Changing a minibinder against Dysgonomonas TonB

A phenylalanine sat on a strand of our target, with a methionine, a tyrosine and a proline nearby and charged side chains around them. The target was the energy transducer TonB from Dysgonomonas, possibly just one domain of it, and the binder was a helical miniprotein of 76 residues. The structures and effects we will discuss are all model predictions, untested by experiment.

The target sequence was: MRSMFFYLFFYIAIICNAQTNGNVLITTEPMPTYPGGESALYSFIEKNLEYPKSVQKQGIEGQVVVQFNIAPNGEVVNVRIKEGLESSCDSAVVRMVKMMPKWIPVNKNRLSDEFTLPVIFKLKSE

The binder started as: MKDKYQEVVIKVFDKYPKKGQIMVFNRLMRILKQIVENGPSEEIYALLIEEVEKNFPPSKAEEIKEKFKKFLEELA

The predicted pose of the binder on its target:
């Protein structure tokens, strides 16, 4: 009976210590969530991304990588281009991201870590 | 230099994450950022490997793990 109490107490101490050391505080912060999930995010991009006509006429396709943070109230803030394609495409992506509804924040007391969104400009194949 | 890990992740997804992969993309970004800023640990490296193995077919997962291994060796 004394041995079982000793092992149980020791086991609880190990579990508590491991959880504290290996938990969220040491690794990564959970990700903020777009309202309606990733499917809704893709639908938003499809509906709201403006592909400039002048860029289309030039046959320019590619990727814009935009980064931003989510504020405690869910607002998208600090929008910046990480990798650009064309200045008008970059501006279109910034405008689109600023139109997003409030996200579901991870922490109501501080800014999220940066979120990175790759956006593709591709001509329609018909 | 400090943001080079982002280029590695972007190349893993062949420029654009497919539907259902944006969150995987961002989780990989955060894991690698922590390794670059704070150094590797068994726990963080295991999280990196687990994320890759869960989200990619085995042959692609091995390719991606090799790319991350080479990148991490260059940090040393």
């Amino acid at each position: 009976m004394r041995s079982m109490f000793f092992y149980l107490f020791f086991y609880i101490a190990i579990i508590c210590n491991a959880q504290t050391n290996g938990n969220v505080l040491i690794t990564t912060e959970p990700m903020p969530t777009y309202p309606g999930g990733e499917s809704a995010l893709y639908s938003f991009i499809e509906k709201n991304l403006e592909y400039p006509k002048s860029v289309q006429k030039q046959g320019i396709e590619g990727q814009v990588v935009v980064q931003f943070n989510i504020a405690p109230n869910g607002e998208v803030v600090n929008v910046r281009i990480k990798e650009g394609l064309e200045s008008s495409c970059d501006s279109a992506v910034v405008r689109m991201v600023k139109m997003m509804p409030k996200w579901i924040p991870v922490n109501k007391n501080r800014l999220s870590d940066e979120f990175t969104l790759p956006v593709i400009f591709k001509l329609k194949s018909e | 230099m400090k943001d080079k890990y982002q280029e590695v992740v972007i190349k893993v997804f062949d420029k654009y994450p497919k539907k259902g992969q944006i969150m995987v993309f961002n989780r990989l970004m955060r894991i690698l950022k922590q390794i670059v800023e704070n150094g590797p640990s068994e726990e963080i490296y295991a999280l990196l490997i687990e994320e890759v193995e869960k989200n990619f077919p085995p042959s692609k997962a091995e390719e991606i793990k090799e790319k991350f291994k080479k990148f991490l060796e260059e940090l040393a």

That phenylalanine was F115. The binder's second helix lay against it and against target M31, Y42 and T116, while the first helix reached target Q67, K82 and E114. Each new design was made from the best one so far, which I will call the working design.

We began with I to V at position 22, in the second helix, and predicted binding was about the same. Although a carbon shorter, valine still rested against target Y42 and F115 and kept the backbone hydrogen bond to target E38, so a smaller nonpolar group apparently sufficed. The working design kept isoleucine.

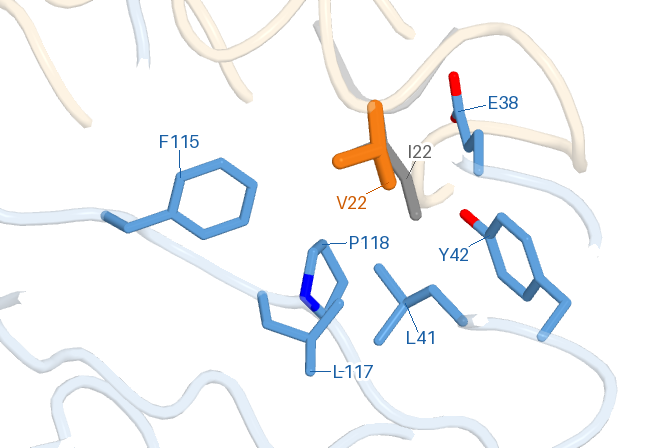
I to V at position 22, with the old side chain gray, the new one orange, and target residues including Y42 and F115 blue. Throughout, dashed lines are the polar contacts of just the one model drawn; the text goes by what most predictions agree on, which may be fewer bonds.

Next came L to E at position 47, in the third helix, and this design was predicted to bind more tightly. Leucine had only grazed target T27, whereas glutamate lay against target T28 and hydrogen-bonded to its side chain and backbone as the binder shifted. A hydrogen-bond acceptor probably suited this polar loop better than a hydrocarbon did. E47 was carried forward.

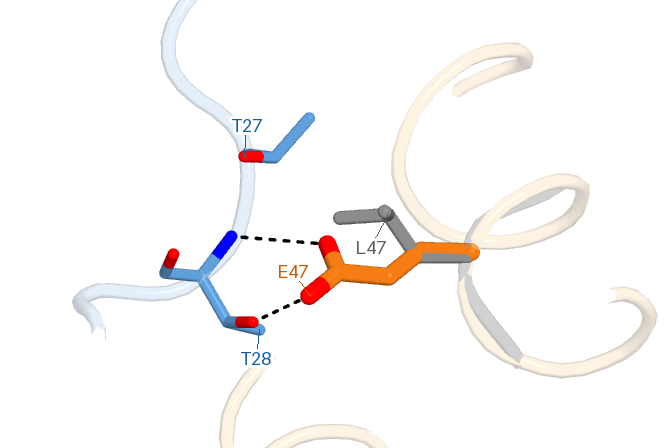
L to E at position 47 beside target T27 and T28, with the old binder laid onto the new pose.

Y to W at position 5, K to R at position 19 and E to Q at position 42 were together predicted to be tolerated, without improvement. Position 5 lost a faint contact with target E114, and position 42 began to brush target I14, N17 and A18. Arginine, long and positive like lysine, still leaned on target Y42. None of these changes was kept.

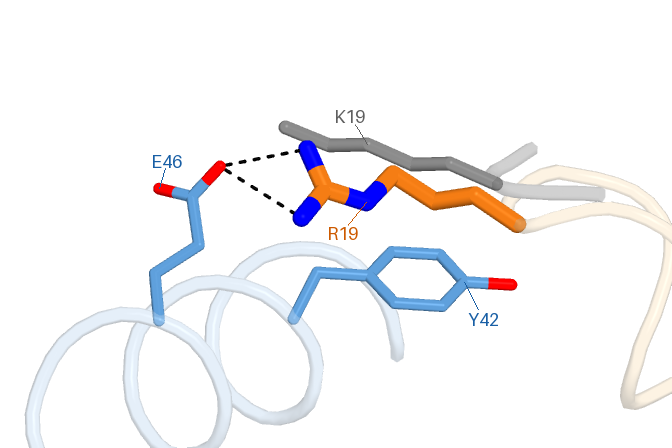
K to R at position 19, near target Y42 and E46.

V to M at position 9, in the first helix, was expected to hurt and was dropped. Neither side chain had a lasting contact with the target, but the binder moved, separating its Y16 from target T116 and its I22 from target P118. The longer methionine may have acted indirectly, through the binder's own packing.

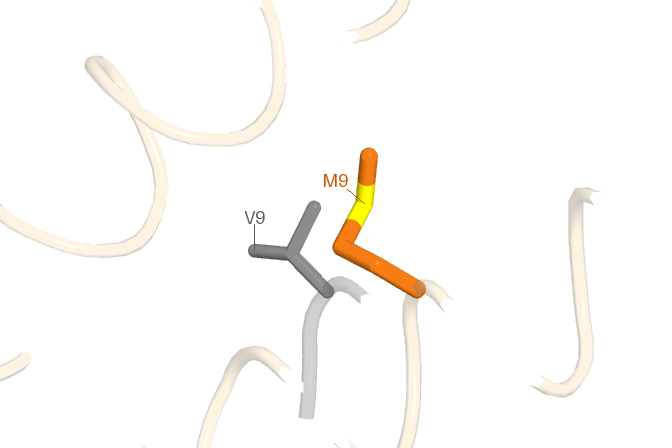
V to M at position 9, with no target residue close enough to draw.

Changing S to I at position 41 left predicted binding essentially unchanged. This loop position did not engage the target steadily with either residue, so the added hydrocarbon presumably had little to settle against. Serine stayed.

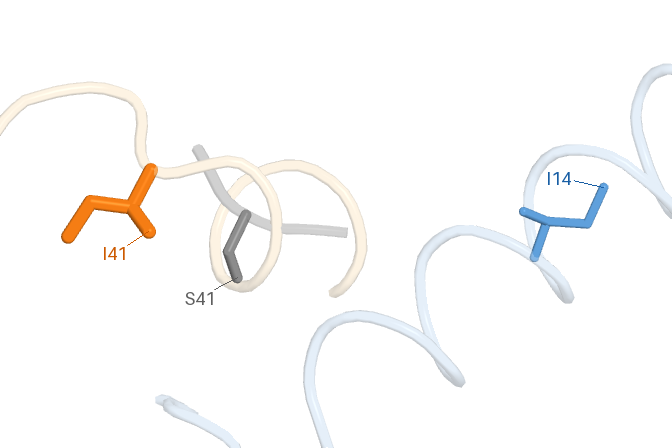
S to I at position 41, shown with target I14.

Another design combined K to A at position 18, K to E at position 19 and M to L at position 23, and it was predicted to bind more weakly. Both loop positions kept their contacts with target Y42. In the second helix, leucine still met target M31 and E38 but no longer reached F115, and binder Y16 lost contacts too. Either the shorter reach or the lost positive charge could have mattered, and the set was discarded.

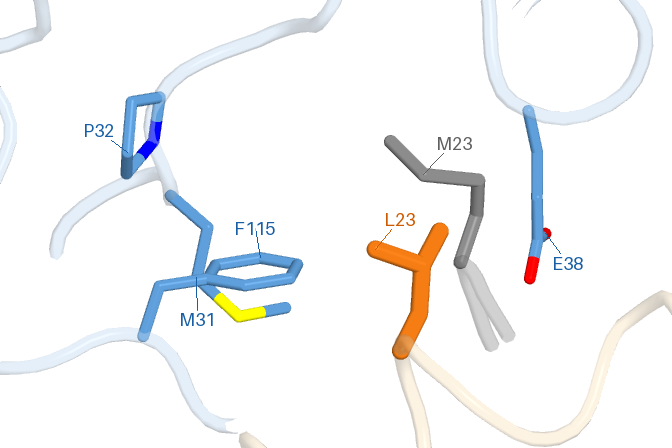
M to L at position 23, among target M31, P32, E38 and F115.

P to M at position 17, R to K at position 30 and A to Q at position 76 were jointly predicted to be advantageous. In the second helix, lysine preserved arginine's salt bridge and backbone hydrogen bond with target E29 and added a salt bridge to target D113, a plausible fit for this acidic patch. Loop position 17 left target P118, which binder F13 took up as the pose shifted, while the terminal glutamine merely skimmed target R2. We could not credit any single change, and all three entered the working design.

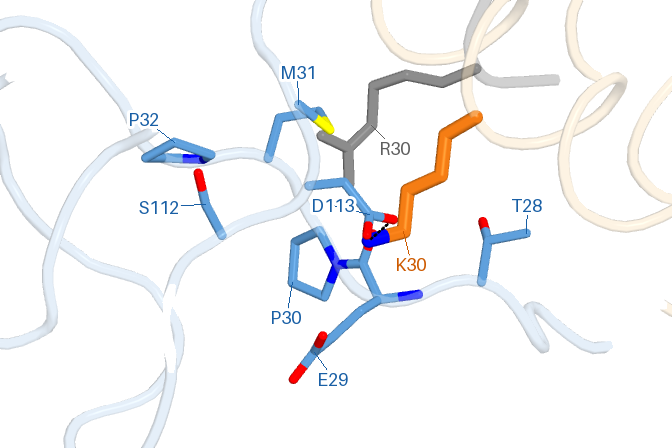
R to K at position 30, with target residues including T28, E29, M31 and D113.

With A to L at position 46, in the third helix, the binder was predicted to bind more weakly. Both residues touched target V24, but binder F13 gave way to binder M17 at target P118, and binder K19 lost its backbone hydrogen bond to target Y42. The extra bulk may have disturbed the fit elsewhere, and alanine was retained.

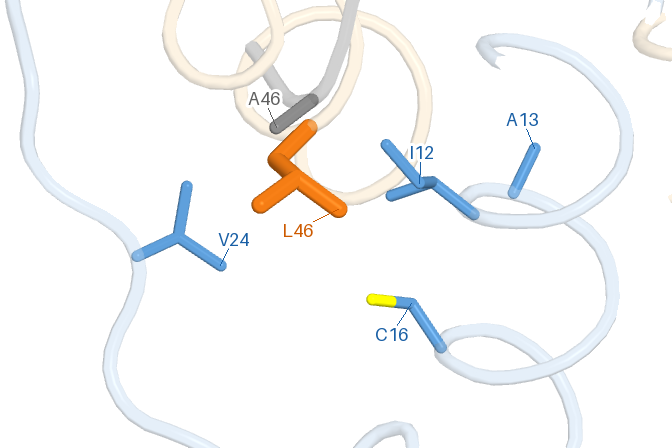
A to L at position 46, near target I12, A13, C16 and V24.

Then F to Y at position 25, in the second helix, was predicted to be very damaging. The ring lay on target T116 and P118 before and after, although binder K19 again lost its hydrogen bond to target Y42. Tyrosine adds only a hydroxyl, so one possible cost was burying a polar group without a partner. The change was not kept.

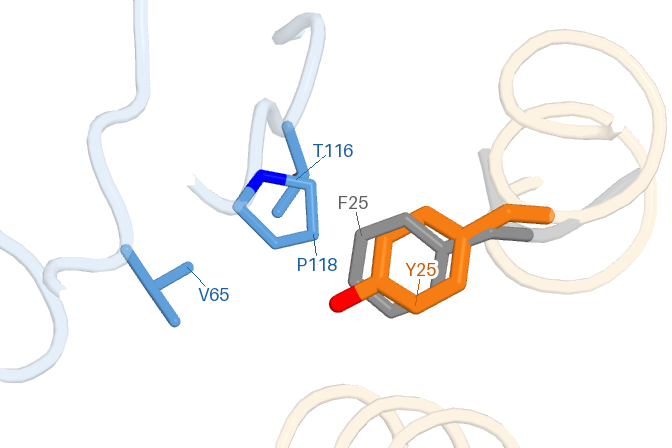
F to Y at position 25, beside target V65, T116 and P118.

The combination of Q to F at position 6, K to P at position 30 and L to Y at position 72 was expected to hurt badly. No reliable placement on the target emerged, leaving no new contacts to read. Phenylalanine could not have supplied glutamine's hydrogen bonds to target Q67, K82 and E114, and proline would have removed the lysine's salt bridges and perhaps bent the helix. Binder L72, in the fourth helix, had been only marginally in contact. The working design stood.

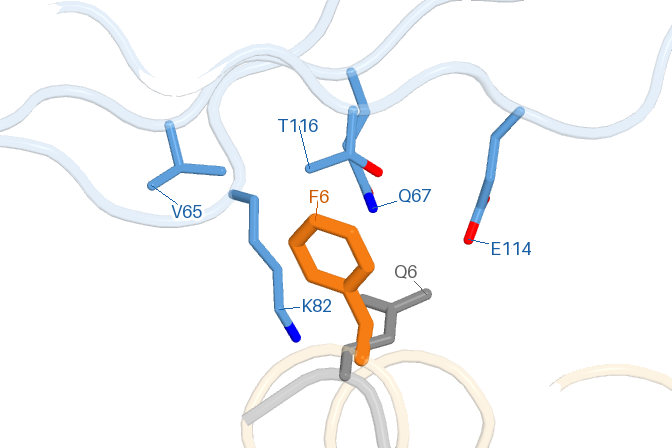
Q to F at position 6 near target Q67, K82 and E114, with the variant laid onto the earlier pose.

D to N at position 14, in the first helix, was expected to help. Aspartate had hydrogen-bonded to target Q63, while asparagine hardly reached it, so the contacts did not explain the gain. The change removed a negative charge while keeping nearly the same shape, and N14 joined the working design.

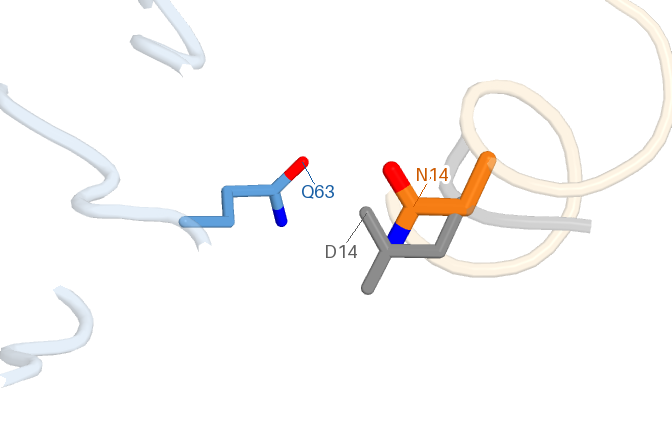
D to N at position 14, next to target Q63.

After N to S at position 26, in the middle of the second helix, predicted binding was far weaker. Serine kept the contacts with target M31 and F115 and the hydrogen bond to the backbone of target T116. However, the binder shifted, its K19 left target Y42, and its Q6 lost the bond to target Q67. Perhaps the shorter side chain could reach the strand only by drawing the binder out of place. Asparagine stayed.

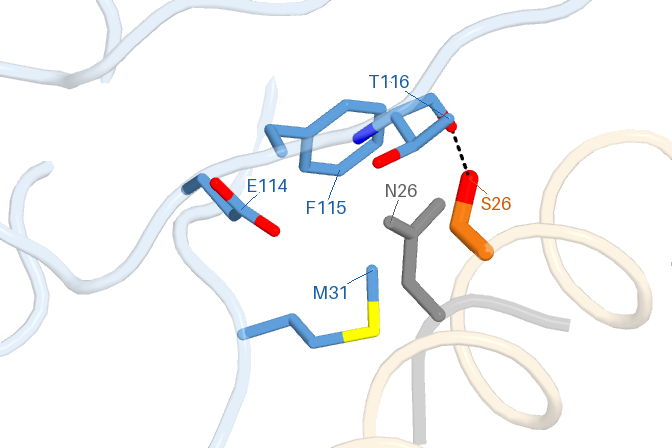
N to S at position 26, among target M31, E114, F115 and T116.

F to K at position 25 was predicted to weaken binding greatly and was set aside. Lysine held on to target P118 but lost T116, and binder F13 came away from that same proline. As with tyrosine, the result suggested that this spot disfavored a polar tip.

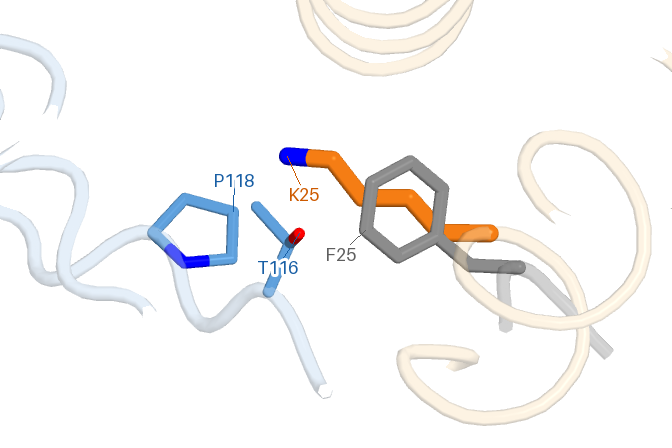
F to K at position 25, beside target T116 and P118.

A design carrying Q to V at position 6, K to Q at position 19 and I to E at position 44 was predicted to bind much more weakly. Valine still touched target K82 but gave up the hydrogen bonds to target Q67, K82 and E114. Position 19 kept its contacts with target Y42, and position 44 stayed at the fringe near target T27. The lost bonds were a likely cause, though not an isolated one, and nothing was carried forward.

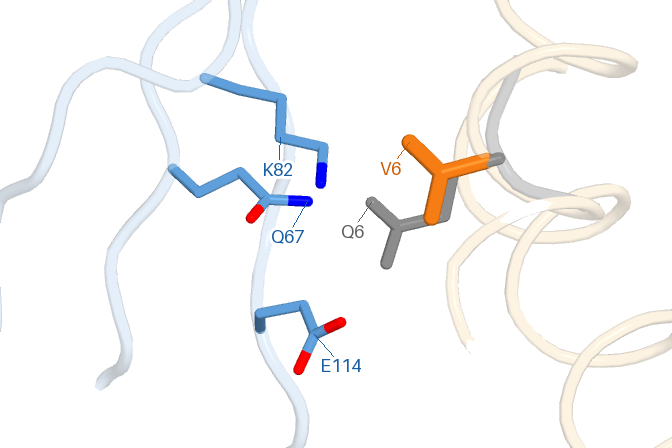
Q to V at position 6, facing target Q67, K82 and E114.

N to M at position 14, M to L at position 29 and E to D at position 42 came together and were predicted to be strongly damaging. The new methionine settled against target Q63 and I120, leucine maintained the contact with target T116, and position 42 remained unengaged. Elsewhere, binder K33 lost its salt bridge to target D113 and binder K19 its hydrogen bond to target Y42, though other contacts formed. No single culprit was evident, and all three were dropped.

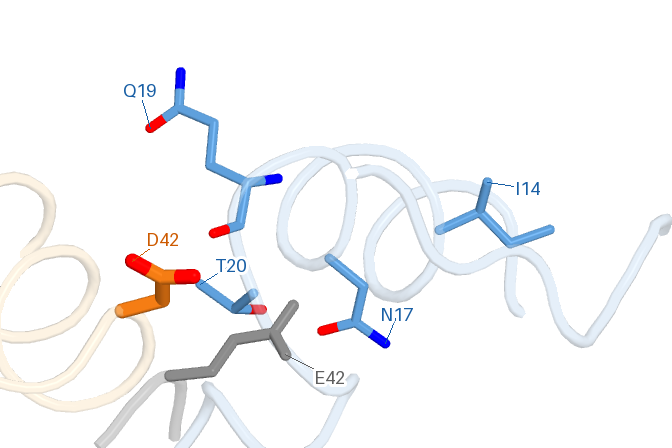
E to D at position 42, shown with target I14, N17, Q19 and T20.

E to D at position 50, in the third helix, was predicted to be tolerated but brought no gain. The shorter acid still lay against target V24, suggesting that exact length mattered little there. The working design kept glutamate.

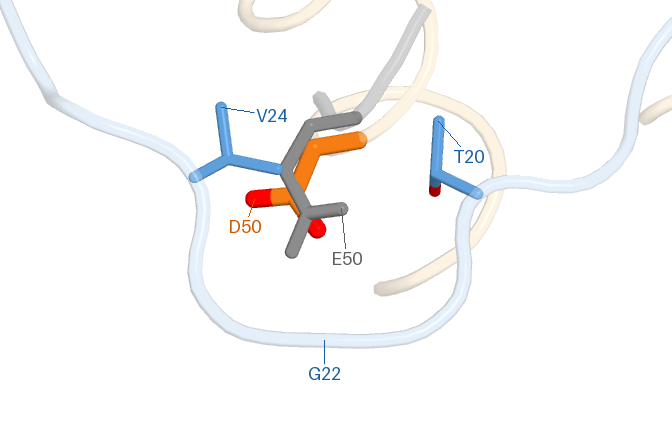
E to D at position 50, near target T20, G22 and V24.

For F to L at position 25, the prediction was about equally tight binding. Leucine covered target T116 and P118 as the ring had. Set beside tyrosine and lysine, this implied that the position needed a nonpolar side chain, which did not have to be aromatic. Phenylalanine remained in place.

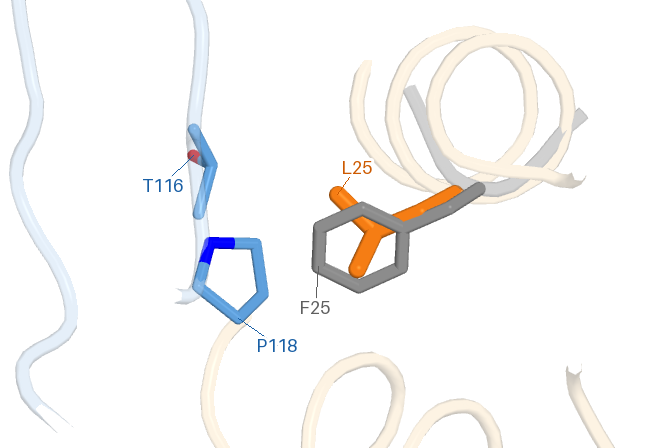
F to L at position 25, beside target T116 and P118.

F to N at position 13, I to K at position 22 and E to D at position 42 were expected to hurt severely, and the binder could not be placed with any certainty. Previously, its F13 had covered target P118, its I22 had nestled among target E38, Y42, F115 and L117, and its E42 had made no stable contact. Putting polar groups on that largely nonpolar surface was plausibly costly, but the effects could not be separated. The design was discarded.

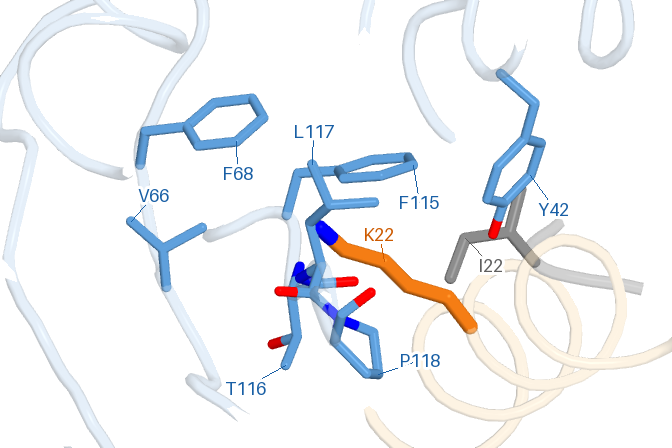
I to K at position 22 near target Y42, F115 and L117, with the variant laid onto the earlier pose.

With Q to D at position 6, A to L at position 46 and E to A at position 50, the binder was predicted to bind more weakly. Aspartate traded glutamine's hydrogen bonds for a salt bridge to target K82, leucine met target I14 and A18, and alanine kept the contact with target V24. Since leucine at position 46 had been unfavorable alone, we could not pin the loss on aspartate. These changes were not kept.

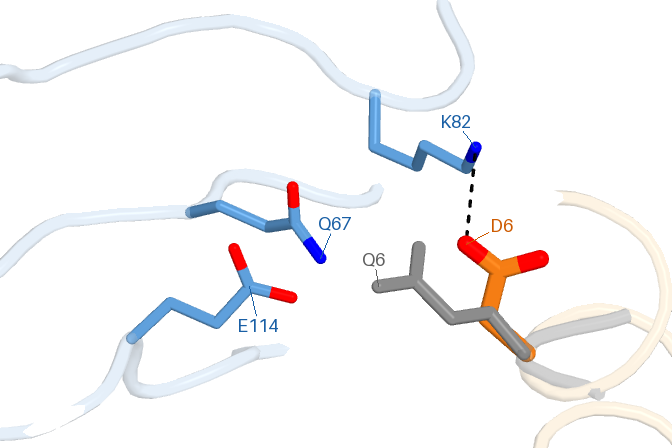
Q to D at position 6, facing target Q67, K82 and E114.

The best design overall therefore carried D to N at position 14, P to M at position 17, R to K at position 30, L to E at position 47 and A to Q at position 76. It was predicted to bind far more tightly than the start, and its interface was modelled with confidence.

Its sequence was: MKDKYQEVVIKVFNKYMKKGQIMVFNRLMKILKQIVENGPSEEIYAELIEEVEKNFPPSKAEEIKEKFKKFLEELQ

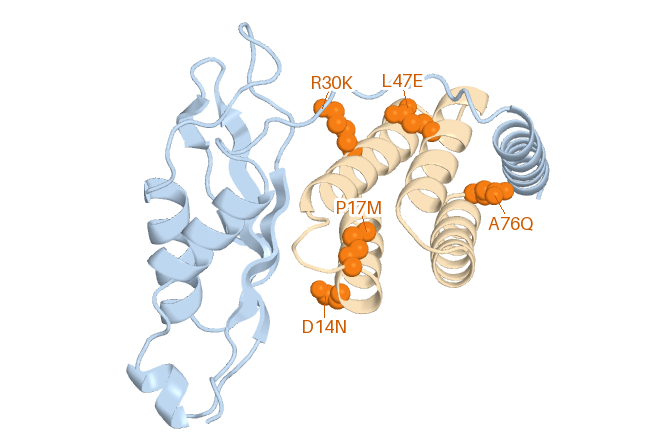
The whole final complex, with the target pale blue, the binder pale orange and the side chains that differ from the start as orange spheres.

So what did this target want? The predictions favored a nonpolar center, with binder I22 and M23 around target F115, binder F25 on target T116 and P118, and binder F13 alongside. Valine served at position 22 and leucine at position 25. Within that center, position 26 bonded to the target's backbone and did much better as asparagine than as serine.

Around the edge, the predictions favored matched polar groups: glutamate at position 47 for target T27 and T28, and asparagine over aspartate at position 14. Glutamine at position 6 bonded to target Q67, K82 and E114, and lysine at position 30 paired with target D113, although neither position was changed alone. The things to avoid were a hydroxyl or a positive charge at position 25, added bulk at positions 9 and 46, and, less certainly, polar residues at positions 13 and 22 or a proline in the second helix.